Shaping an antibody interface against ribose-5-phosphate isomerase A

The surface covered by this antibody Fv comprises one face of a helix, the strands beside it and several adjoining loops of ribose-5-phosphate isomerase A from Bacillota. It mixes charged side chains with exposed aromatic and aliphatic ones. All structures and outcomes described here come from computational prediction, and none from an assay.

Target sequence: MLCLKNGLEVLPTSDISHISIAFDGCDEVDEQFCALKSAGGIHTKEKLIAQMAEEYILLIDTTKLVQSLTFKHPVVLEVLEDAFSYVEKRIRELGGKVVARTSAAKDGMTISDNGHLLLDAYFQNVNDVIALETSLKGIAGVIETSLFTNVVTKIIISDDQDIKIMSKK

Starting Fv: VH: EVQLVESGGGLVQPGGSLRLSCAASGFTVRYFAMSWVRQAPGKGLEWVSLISLSGETYYADSVKGRFIISRDNSKNTLYLQMNSLRAEDTAVYYCARIEGPFSMDVWGQGTTVTVSS VL: DIQLTQSPSFLSASVGDRVTITCRASQGDKNFLAWYQQKPGKAPKLLIYGTDKLQSGVPSRFSGSGSGTEFKLTISSLQPEDFATYYCQQMSWDYGITFGQGTRLEIK

Predicted structure:
Amino acid sequence: MLCLKNGLEVLPTSDISHISIAFDGCDEVDEQFCALKSAGGIHTKEKLIAQMAEEYILLIDTTKLVQSLTFKHPVVLEVLEDAFSYVEKRIRELGGKVVARTSAAKDGMTISDNGHLLLDAYFQNVNDVIALETSLKGIAGVIETSLFTNVVTKIIISDDQDIKIMSKK
Amino acid sequence: EVQLVESGGGLVQPGGSLRLSCAASGFTVRYFAMSWVRQAPGKGLEWVSLISLSGETYYADSVKGRFIISRDNSKNTLYLQMNSLRAEDTAVYYCARIEGPFSMDVWGQGTTVTVSS
Amino acid sequence: DIQLTQSPSFLSASVGDRVTITCRASQGDKNFLAWYQQKPGKAPKLLIYGTDKLQSGVPSRFSGSGSGTEFKLTISSLQPEDFATYYCQQMSWDYGITFGQGTRLEIK
């Protein structure tokens, strides 16, 4: 609606396979261009868009850039309901703690826009972020994680004084 | 709307047993870690037990081997079986729901257990 | 196991004062801290979760801060209804839960 009002064309995601540039935020991004996103619960669509994009650029303030991901925020997983107990077990075996996410929704469980469970997984010590994402995506019933390891191409960082641009080589 | 209601407290002799119940409404206990916390008269909060999403159980050292936490998902109810009760188990017992990041966002009103000869 | 020590154990203050309660953990790495308010005869009420996040329905005069082993609950302008006992709480990665011993806040 707003885009059409301002003369912009709106295309369904299902009708496209390539995007020149996409902008997004995150909860944390490290100097290896790995990002963690925890809010919103729409990371499946966000990661799809990031993979279609030639450039996927994070717009952040200085508080979001870290040397290495701290995991003070959870990794969010979109999960088939039938796999709930299995996914929880597998995450626990990886050293994680899972909680079911609640929202304003009744009866407790948060359901994604795609009709699947959203689980928050907290990790204490993560030595290899890429290996963690690979392991999580390998669990049957996990549709997608909010851990973005191979898609960020640029980080634009602002504070009150300066803008800094970091590009992945 | 979201509510926890404990029951089953009472007076019991040392060495006796008691089962506490915690009925949940407004959410499904199956999908949450749940905990029991107690408070002795005039004292602070003391964690007792936890049951995880997958049904694994954890206990404070002071109750390990004597108390059993469980849940019945079909009744949406959490239980605490208390065996070999001692005078120092005298307390108000609360059930609580755990939500990330690992805090107790919903508490019941508590049920009183008194262990006295 | 994590031990939580609160200071002070007892605090007397006037309406309008800024009040700070400290919680010190025996271990500091990546543990999440919560703060609870308990009024006499009532169940505890969650105020702060994740160290610094305000629970829904809690007045904005409450705030949490800290990192490592030291955490603080601050009430920016004390109100008469804030008379209560306050507890900090952490869950260890072994799923053990620890509460601080409590801080009783009385209003002068």
């Amino acid at each position: 609606m707003l885009c059409l009002k301002n003369g912009l064309e709106v295309l369904p995601t299902s009708d496209i396979s390539h995007i020149s540039i996409a902008f997004d935020g995150c909860d944390e991004v490290d100097e290896q261009f790995c990002a963690l996103k925890s809010a919103g619960g729409i990371h499946t669509k966000e990661k799809l868009i990031a993979q279609m994009a030639e450039e996927y650029i994070l717009l952040i303030d200085t508080t979001k850039l870290v040397q290495s991901l701290t995991f003070k925020h959870p990794v969010v997983l979109e999960v088939l309901e039938d796999a709930f107990s299995y996914v929880e077990k597998r995450i626990r075996e990886l050293g994680g703690k899972v909680v079911a996410r609640t929202s304003a929704a009744k009866d407790g469980m948060t359901i994604s826009d795609n009709g699947h469970l959203l689980l928050d997984a907290y990790f204490q010590n993560v030595n290899d972020v890429i290996a963690l994402e690979t392991s999580l995506k390998g669990i049957a019933g996990v549709i997608e994680t909010s851990l973005f390891t191979n898609v960020v191409t640029k980080i634009i960082i602002s504070d009150d004084q300066d803008i800094k641009i970091m590009s992945k080589k | 709307e979201v509510q926890l209601v404990e029951s089953g407290g009472g007076l019991v002799q040392p060495g006796g047993s008691l089962r506490l119940s915690c009925a949940a409404s407004g959410f499904t206990v199956r999908y949450f870690a749940m905990s029991w916390v107690r408070q002795a008269p005039g004292k602070g909060l003391e964690w007792v037990s936890l049951i995880s999403l997958s049904g694994e159980t954890y206990y404070a050292d002071s109750v390990k081997g004597r108390f059993i936490i469980s849940r019945d998902n079909s009744k949406n109810t959490l239980y605490l079986q208390m065996n070999s009760l001692r005078a120092e188990d005298t307390a108000v017992y609360y059930c609580a729901r755990i939500e990330g990041p690992f805090s107790m966002d919903v508490w019941g009103q508590g049920t009183t257990v008194t262990v006295s000869s | 196991d994590i031990q939580l020590t609160q200071s002070p154990s007892f605090l007397s203050a006037s309406v309008g004062d800024r009040v700070t309660i400290t919680c010190r953990a025996s271990q500091g790495d990546k543990n999440f801290l919560a703060w609870y308010q308990q009024k006499p005869g009532k169940a505890p009420k969650l105020l702060i979760y994740g160290t610094d996040k305000l629970q829904s329905g809690v007045p904005s005069r409450f705030s949490g801060s800290g990192s490592g082993t030291e955490f603080k609950l601050t009430i920016s302008s004390l109100q008469p209804e804030d008379f209560a006992t306050y507890y900090c709480q952490q869950m260890s990665w072994d799923y053990g839960i620890t509460f601080g011993q409590g801080t009783r806040l009385e209003i002068k």

Numbering is sequential along each chain. Binder residues are marked HC (heavy chain) or LC (light chain), and unmarked residues belong to the target. Each mutant is built on, and compared with, the incumbent, the best design up to that point.

HC Y31L + LC K30Y is predicted to impair binding severely. In the starting design, HC Tyr31 of CDR-H1 lies against Phe84 and Met109 and hydrogen-bonds to Glu81, while LC Lys30 of CDR-L1 bonds to the Gln124 backbone. The mutant cannot be placed reliably on the target. Neither leucine nor tyrosine reproduces the polar group it replaces, which may explain the loss.

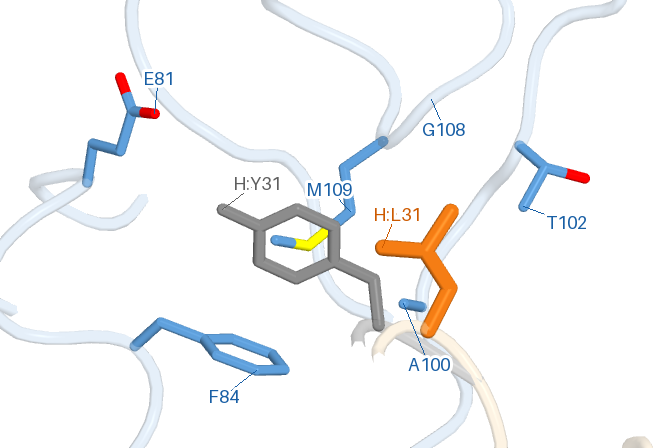
HC Y31L near target Glu81, Phe84 and Met109, with the old side chain in gray, the new one in orange and the target's residues in blue. Only one of the repeated predictions is pictured each time, with dashes for its possible hydrogen bonds; the text counts only contacts that most of the models share.

With HC E99Y + LC W93Y, predicted affinity decreases. HC Glu99 in CDR-H3 hydrogen-bonds to Thr102, and LC Trp93 in CDR-L3 spans Lys97, Tyr122, Phe123 and Gln124. Again no dependable binding mode emerges, so the cost of removing the carboxylate cannot be separated from that of shrinking the ring.

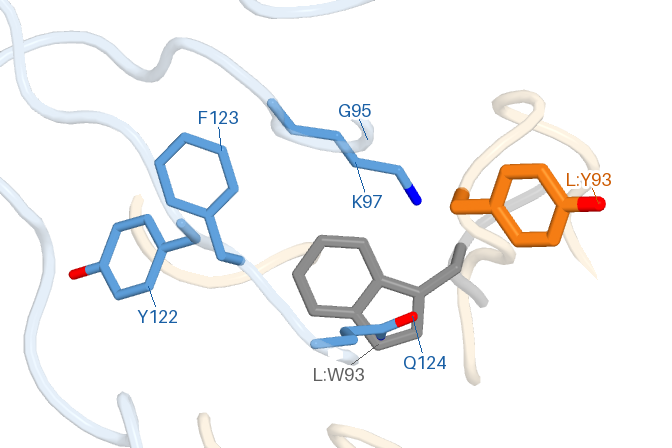
LC W93Y beside target Lys97, Tyr122, Phe123 and Gln124.

HC L53K + LC K30G is predicted to be neutral. HC Leu53 in CDR-H2 rests on hydrophobic Phe84, Val98 and Val99, a poor setting for a charge. The mutant docks differently, with the lysine forming a salt bridge to Asp27 and a hydrogen bond to His73, while LC Gly30 only grazes Gln124. The tie therefore says little about lysine at the original site, and the starting design remains the incumbent.

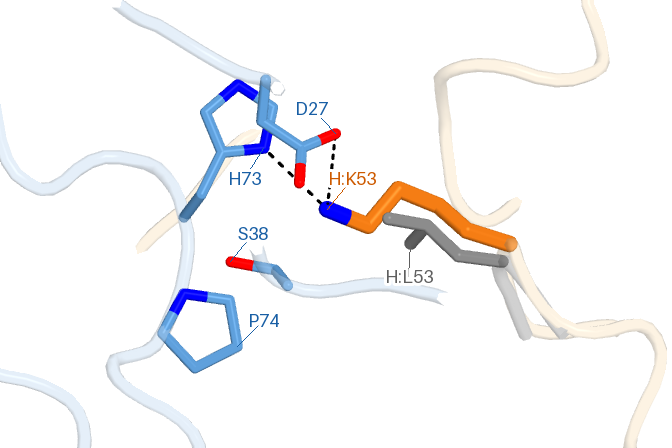
HC L53K near target Asp27 and His73, with the old binder laid onto the new pose.

HC A33N + HC S52T is predicted to improve binding. Neither original residue holds a steady contact. HC Asn33 in CDR-H1 now hydrogen-bonds to the Val98 backbone, whereas HC Thr52 in CDR-H2 merely brushes Glu88, and HC Leu53 trades Val99 for Glu88. An amide suits exposed strand backbone and plausibly supplies the gain, although it is not tested alone. Both mutations are carried forward.

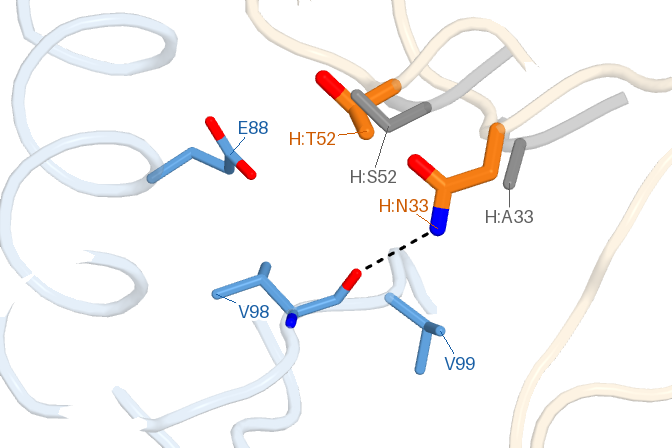
HC A33N + HC S52T with target Glu88, Val98 and Val99.

HC D105Y + LC I97Y is superior by the score and becomes the incumbent. These CDR-H3 and CDR-L3 positions make no lasting target contact before or after, so any effect is presumably indirect. Elsewhere, HC Phe32 reaches Met109, HC Glu56 forms a salt bridge with Arg92 and LC Trp93 bonds to the Gly95 backbone, while LC Ser92 loses its bond to Lys97.

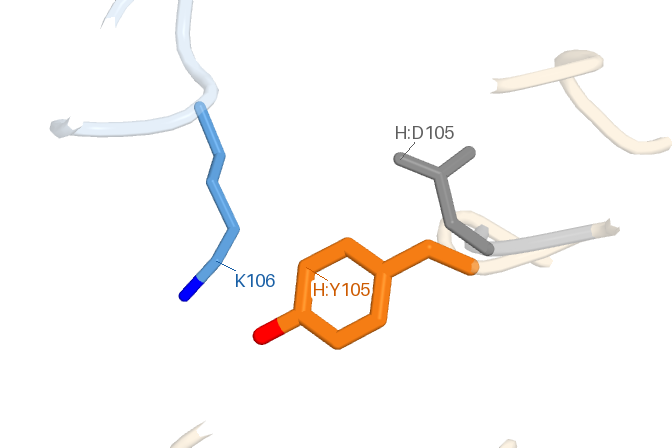
HC D105Y and target Lys106.

HC S54N + HC G100A leaves predicted affinity essentially unchanged and is not retained. HC Ser54 in CDR-H2 hydrogen-bonds to both Glu88 and Arg92 on the helix; asparagine keeps only the bond to Glu88. In CDR-H3, alanine turns the glycine's marginal contact into packing with Val99 and a backbone bond to the target's Ala100. Losses elsewhere, including the HC Asn33 bond, may cancel this gain.

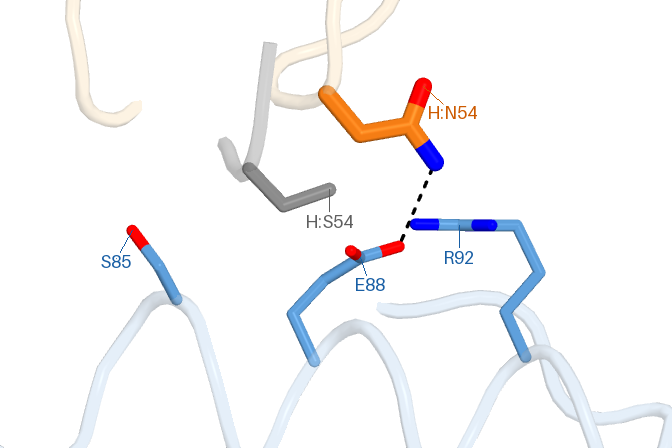
HC S54N beside target Ser85, Glu88 and Arg92.

HC S54Y + LC W93H is predicted to be strongly deleterious. HC Tyr54 still bonds to Arg92 but no longer to Glu88. LC His93 hydrogen-bonds to Lys97 and Gln124, yet gives up the tryptophan's packing against Lys97, Tyr122 and Phe123 and its bond to Gly95. A small, polar ring probably covers this broad patch poorly, though either mutation could contribute.

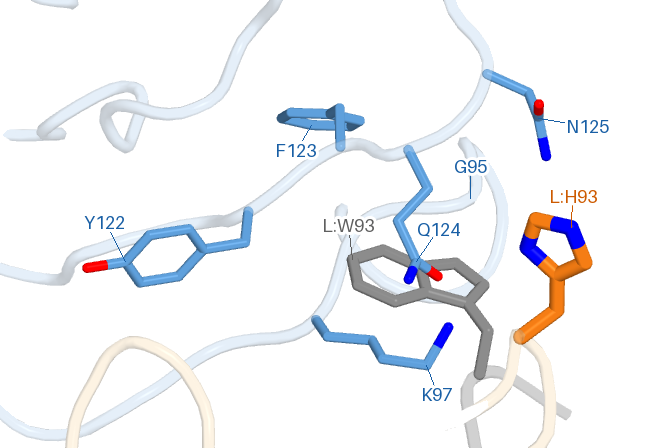
LC W93H among target Gly95, Lys97, Tyr122, Phe123 and Gln124.

For HC T28R + LC N31R, predicted affinity increases, and both mutations join the incumbent. Position 28 in CDR-H1 has no persistent contact as either residue. In CDR-L1, LC Arg31 reaches the target where asparagine did not, bonding to the backbones of Phe71 and Phe123 and lying along Lys72. Its length and multiple hydrogen-bond donors make it the likelier source of the gain. Meanwhile, HC Phe102 adds contact with Val98 and LC Lys30 stops packing against Gln124.

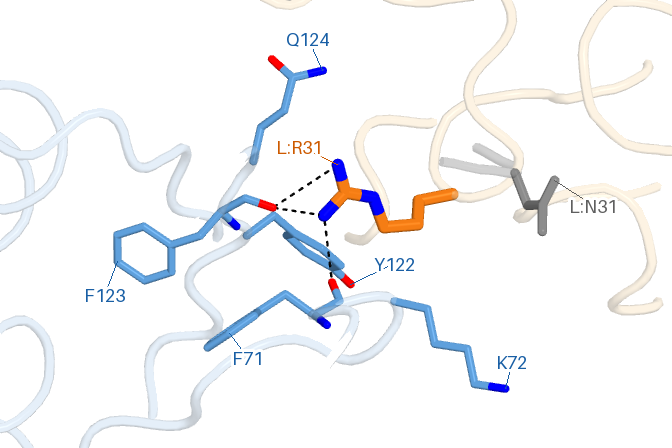
LC N31R with target Phe71, Lys72 and Phe123.

HC Y105P + LC Q55R is predicted to have no appreciable effect and is set aside. Neither the CDR-H3 nor the CDR-L2 position engages the target in either form, although HC Arg28 gains a backbone bond to Asp107. The tie suggests that tyrosine is not specifically required at HC 105.

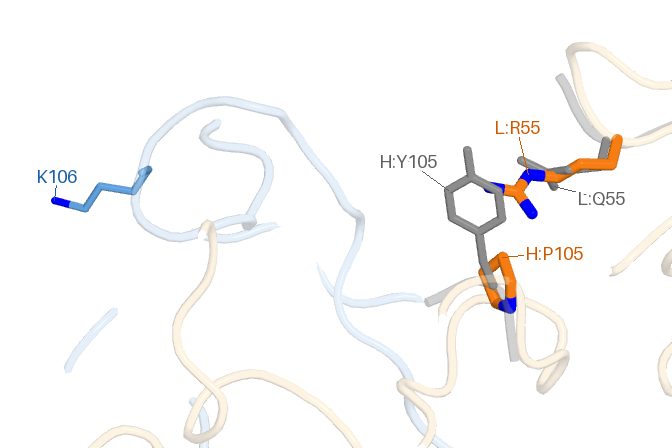
HC Y105P + LC Q55R and target Lys106.

HC L53M + LC F32W is level with the incumbent by the score. Methionine keeps the leucine's contacts with Phe84 and Glu88 and extends to Val98, Val99 and Ala100. In CDR-L1, tryptophan preserves the phenylalanine's contact with Tyr122 and adds a bond to the Lys72 backbone. However, LC Arg31 loses its bond to Phe71 and HC Ser54 its backbone bond to Glu88. The larger residues seem to redistribute contacts without net benefit, and neither is kept.

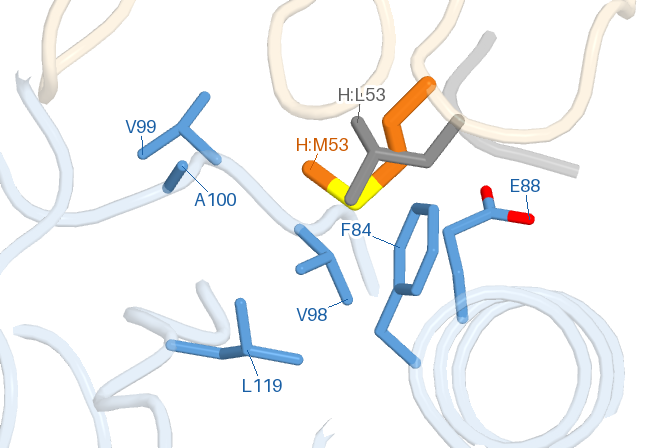
HC L53M against target Phe84, Glu88, Val98, Val99 and Ala100.

HC Y31R + HC F102T is predicted to destabilize the complex markedly. HC Arg31 forms a salt bridge with Glu81 and still meets Phe84 and Met109, but loses the tyrosine's contact with Leu117. In CDR-H3, HC Phe102 covers Lys97, Val98, Val99 and Tyr122, whereas threonine holds none of them. The new charge pair apparently cannot make up for the lost aromatic packing.

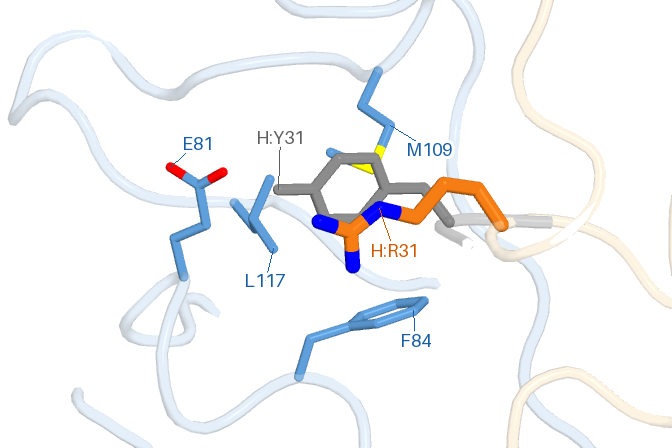
HC Y31R with target Glu81, Phe84, Met109 and Leu117.

Predicted affinity decreases sharply for HC Y31S + HC G100Y. Of the four partners of HC Tyr31, the short serine retains only Met109. HC Tyr100 reaches Pro74, Val99, Asp120 and Tyr122, well beyond the glycine. Either these contacts fail to offset the vacated site, or the added bulk is itself a burden.

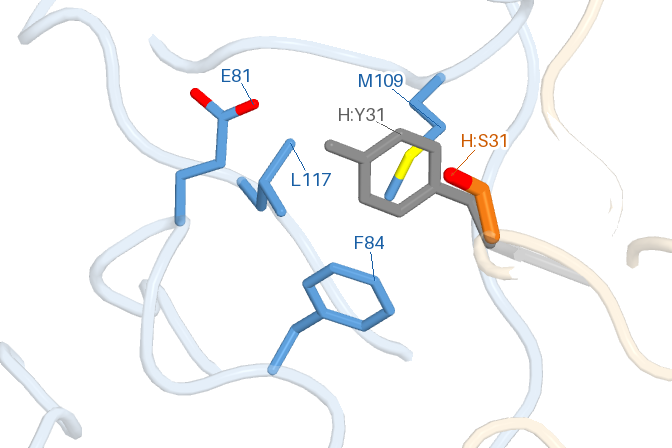
HC Y31S near target Glu81, Phe84, Met109 and Leu117.

HC Y58N + LC F32L is inferior by the score. The slight contact of HC Tyr58 in CDR-H2 with Arg92 disappears, and LC Leu32 no longer meets Tyr122. LC Tyr95 also leaves Lys97. Since tryptophan at LC 32 retains Tyr122 in a neutral mutant, an aromatic ring may be what this position needs.

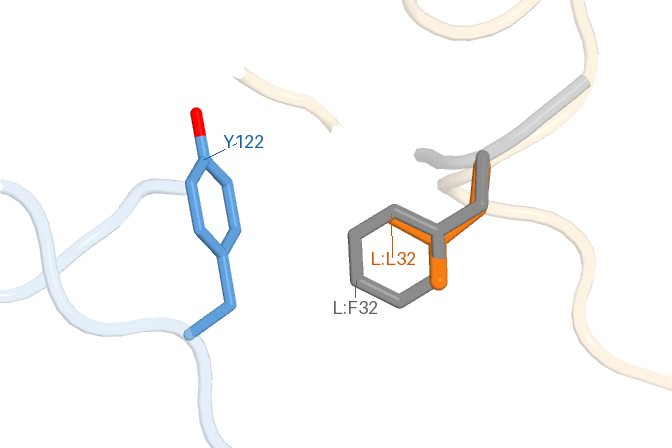
LC F32L and target Tyr122.

HC S54E + LC W93Y is predicted to impair binding greatly. No trustworthy pose is obtained, so new contacts cannot be assigned. Glutamate would put a negative charge beside Glu88, where serine hydrogen-bonds, and tyrosine offers less surface than tryptophan. All three mutants lacking LC Trp93 fare worse, which implicates it without isolating it.

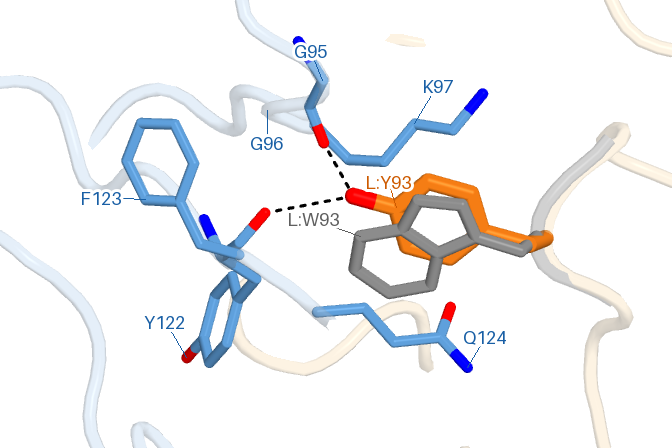
LC W93Y near target Gly95, Lys97, Tyr122, Phe123 and Gln124.

HC R30S + HC P101I is predicted to be highly deleterious. Position 30 in CDR-H1 only skims Phe84 as either residue, and isoleucine touches Tyr122 as proline does, so the contacts do not explain the result. Proline may help hold CDR-H3 in shape.

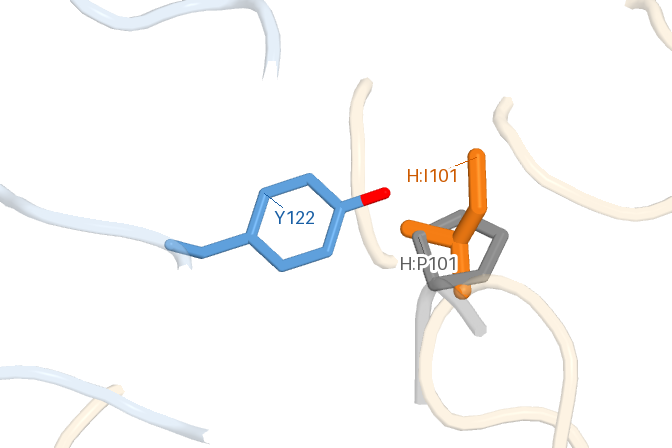
HC P101I beside target Tyr122.

HC Y31F + HC F102Y, which removes one hydroxyl and adds another, is predicted to destabilize the complex. HC Phe31 keeps Phe84 and Met109 but loses Glu81 and Leu117. HC Tyr102 gains a bond to the Val98 backbone but leaves Tyr122. Even similar rings appear not to be interchangeable at one or both sites.

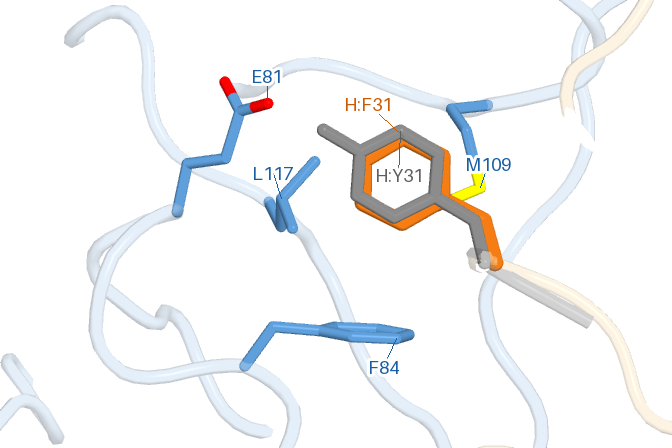
HC Y31F with target Glu81, Phe84, Met109 and Leu117.

The best design overall thus carries HC T28R + HC A33N + HC S52T + HC D105Y + LC N31R + LC I97Y. It is far superior to the start by the score, although its interface is predicted with only moderate confidence.

Final Fv: VH: EVQLVESGGGLVQPGGSLRLSCAASGFRVRYFNMSWVRQAPGKGLEWVSLITLSGETYYADSVKGRFIISRDNSKNTLYLQMNSLRAEDTAVYYCARIEGPFSMYVWGQGTTVTVSS VL: DIQLTQSPSFLSASVGDRVTITCRASQGDKRFLAWYQQKPGKAPKLLIYGTDKLQSGVPSRFSGSGSGTEFKLTISSLQPEDFATYYCQQMSWDYGYTFGQGTRLEIK

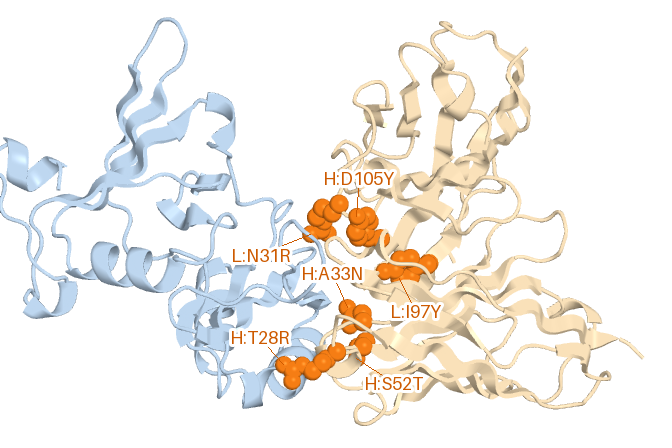
The final complex, with the target in pale blue, the binder in pale orange and side chains that differ from the start as orange spheres.

The predictions favor an aromatic core: tyrosine at HC 31 to join Glu81 to the Phe84, Met109 and Leu117 patch, phenylalanine at HC 102 across Lys97 to Val99 and Tyr122, tryptophan at LC 93 over Lys97 and Tyr122 to Gln124, and a ring at LC 32 against Tyr122. Around it, they favor donors that reach target backbone, namely asparagine at HC 33 and arginine at LC 31. A small polar residue suits HC 54 between Glu88 and Arg92, and leucine or methionine suits HC 53 beside Phe84. Because mutations come in pairs, each assignment remains an inference. The predictions argue against shrinking the core aromatics, placing bulk or negative charge at HC 54, replacing HC Arg30 and HC Pro101 together, and assuming that extra contacts alone make a better design.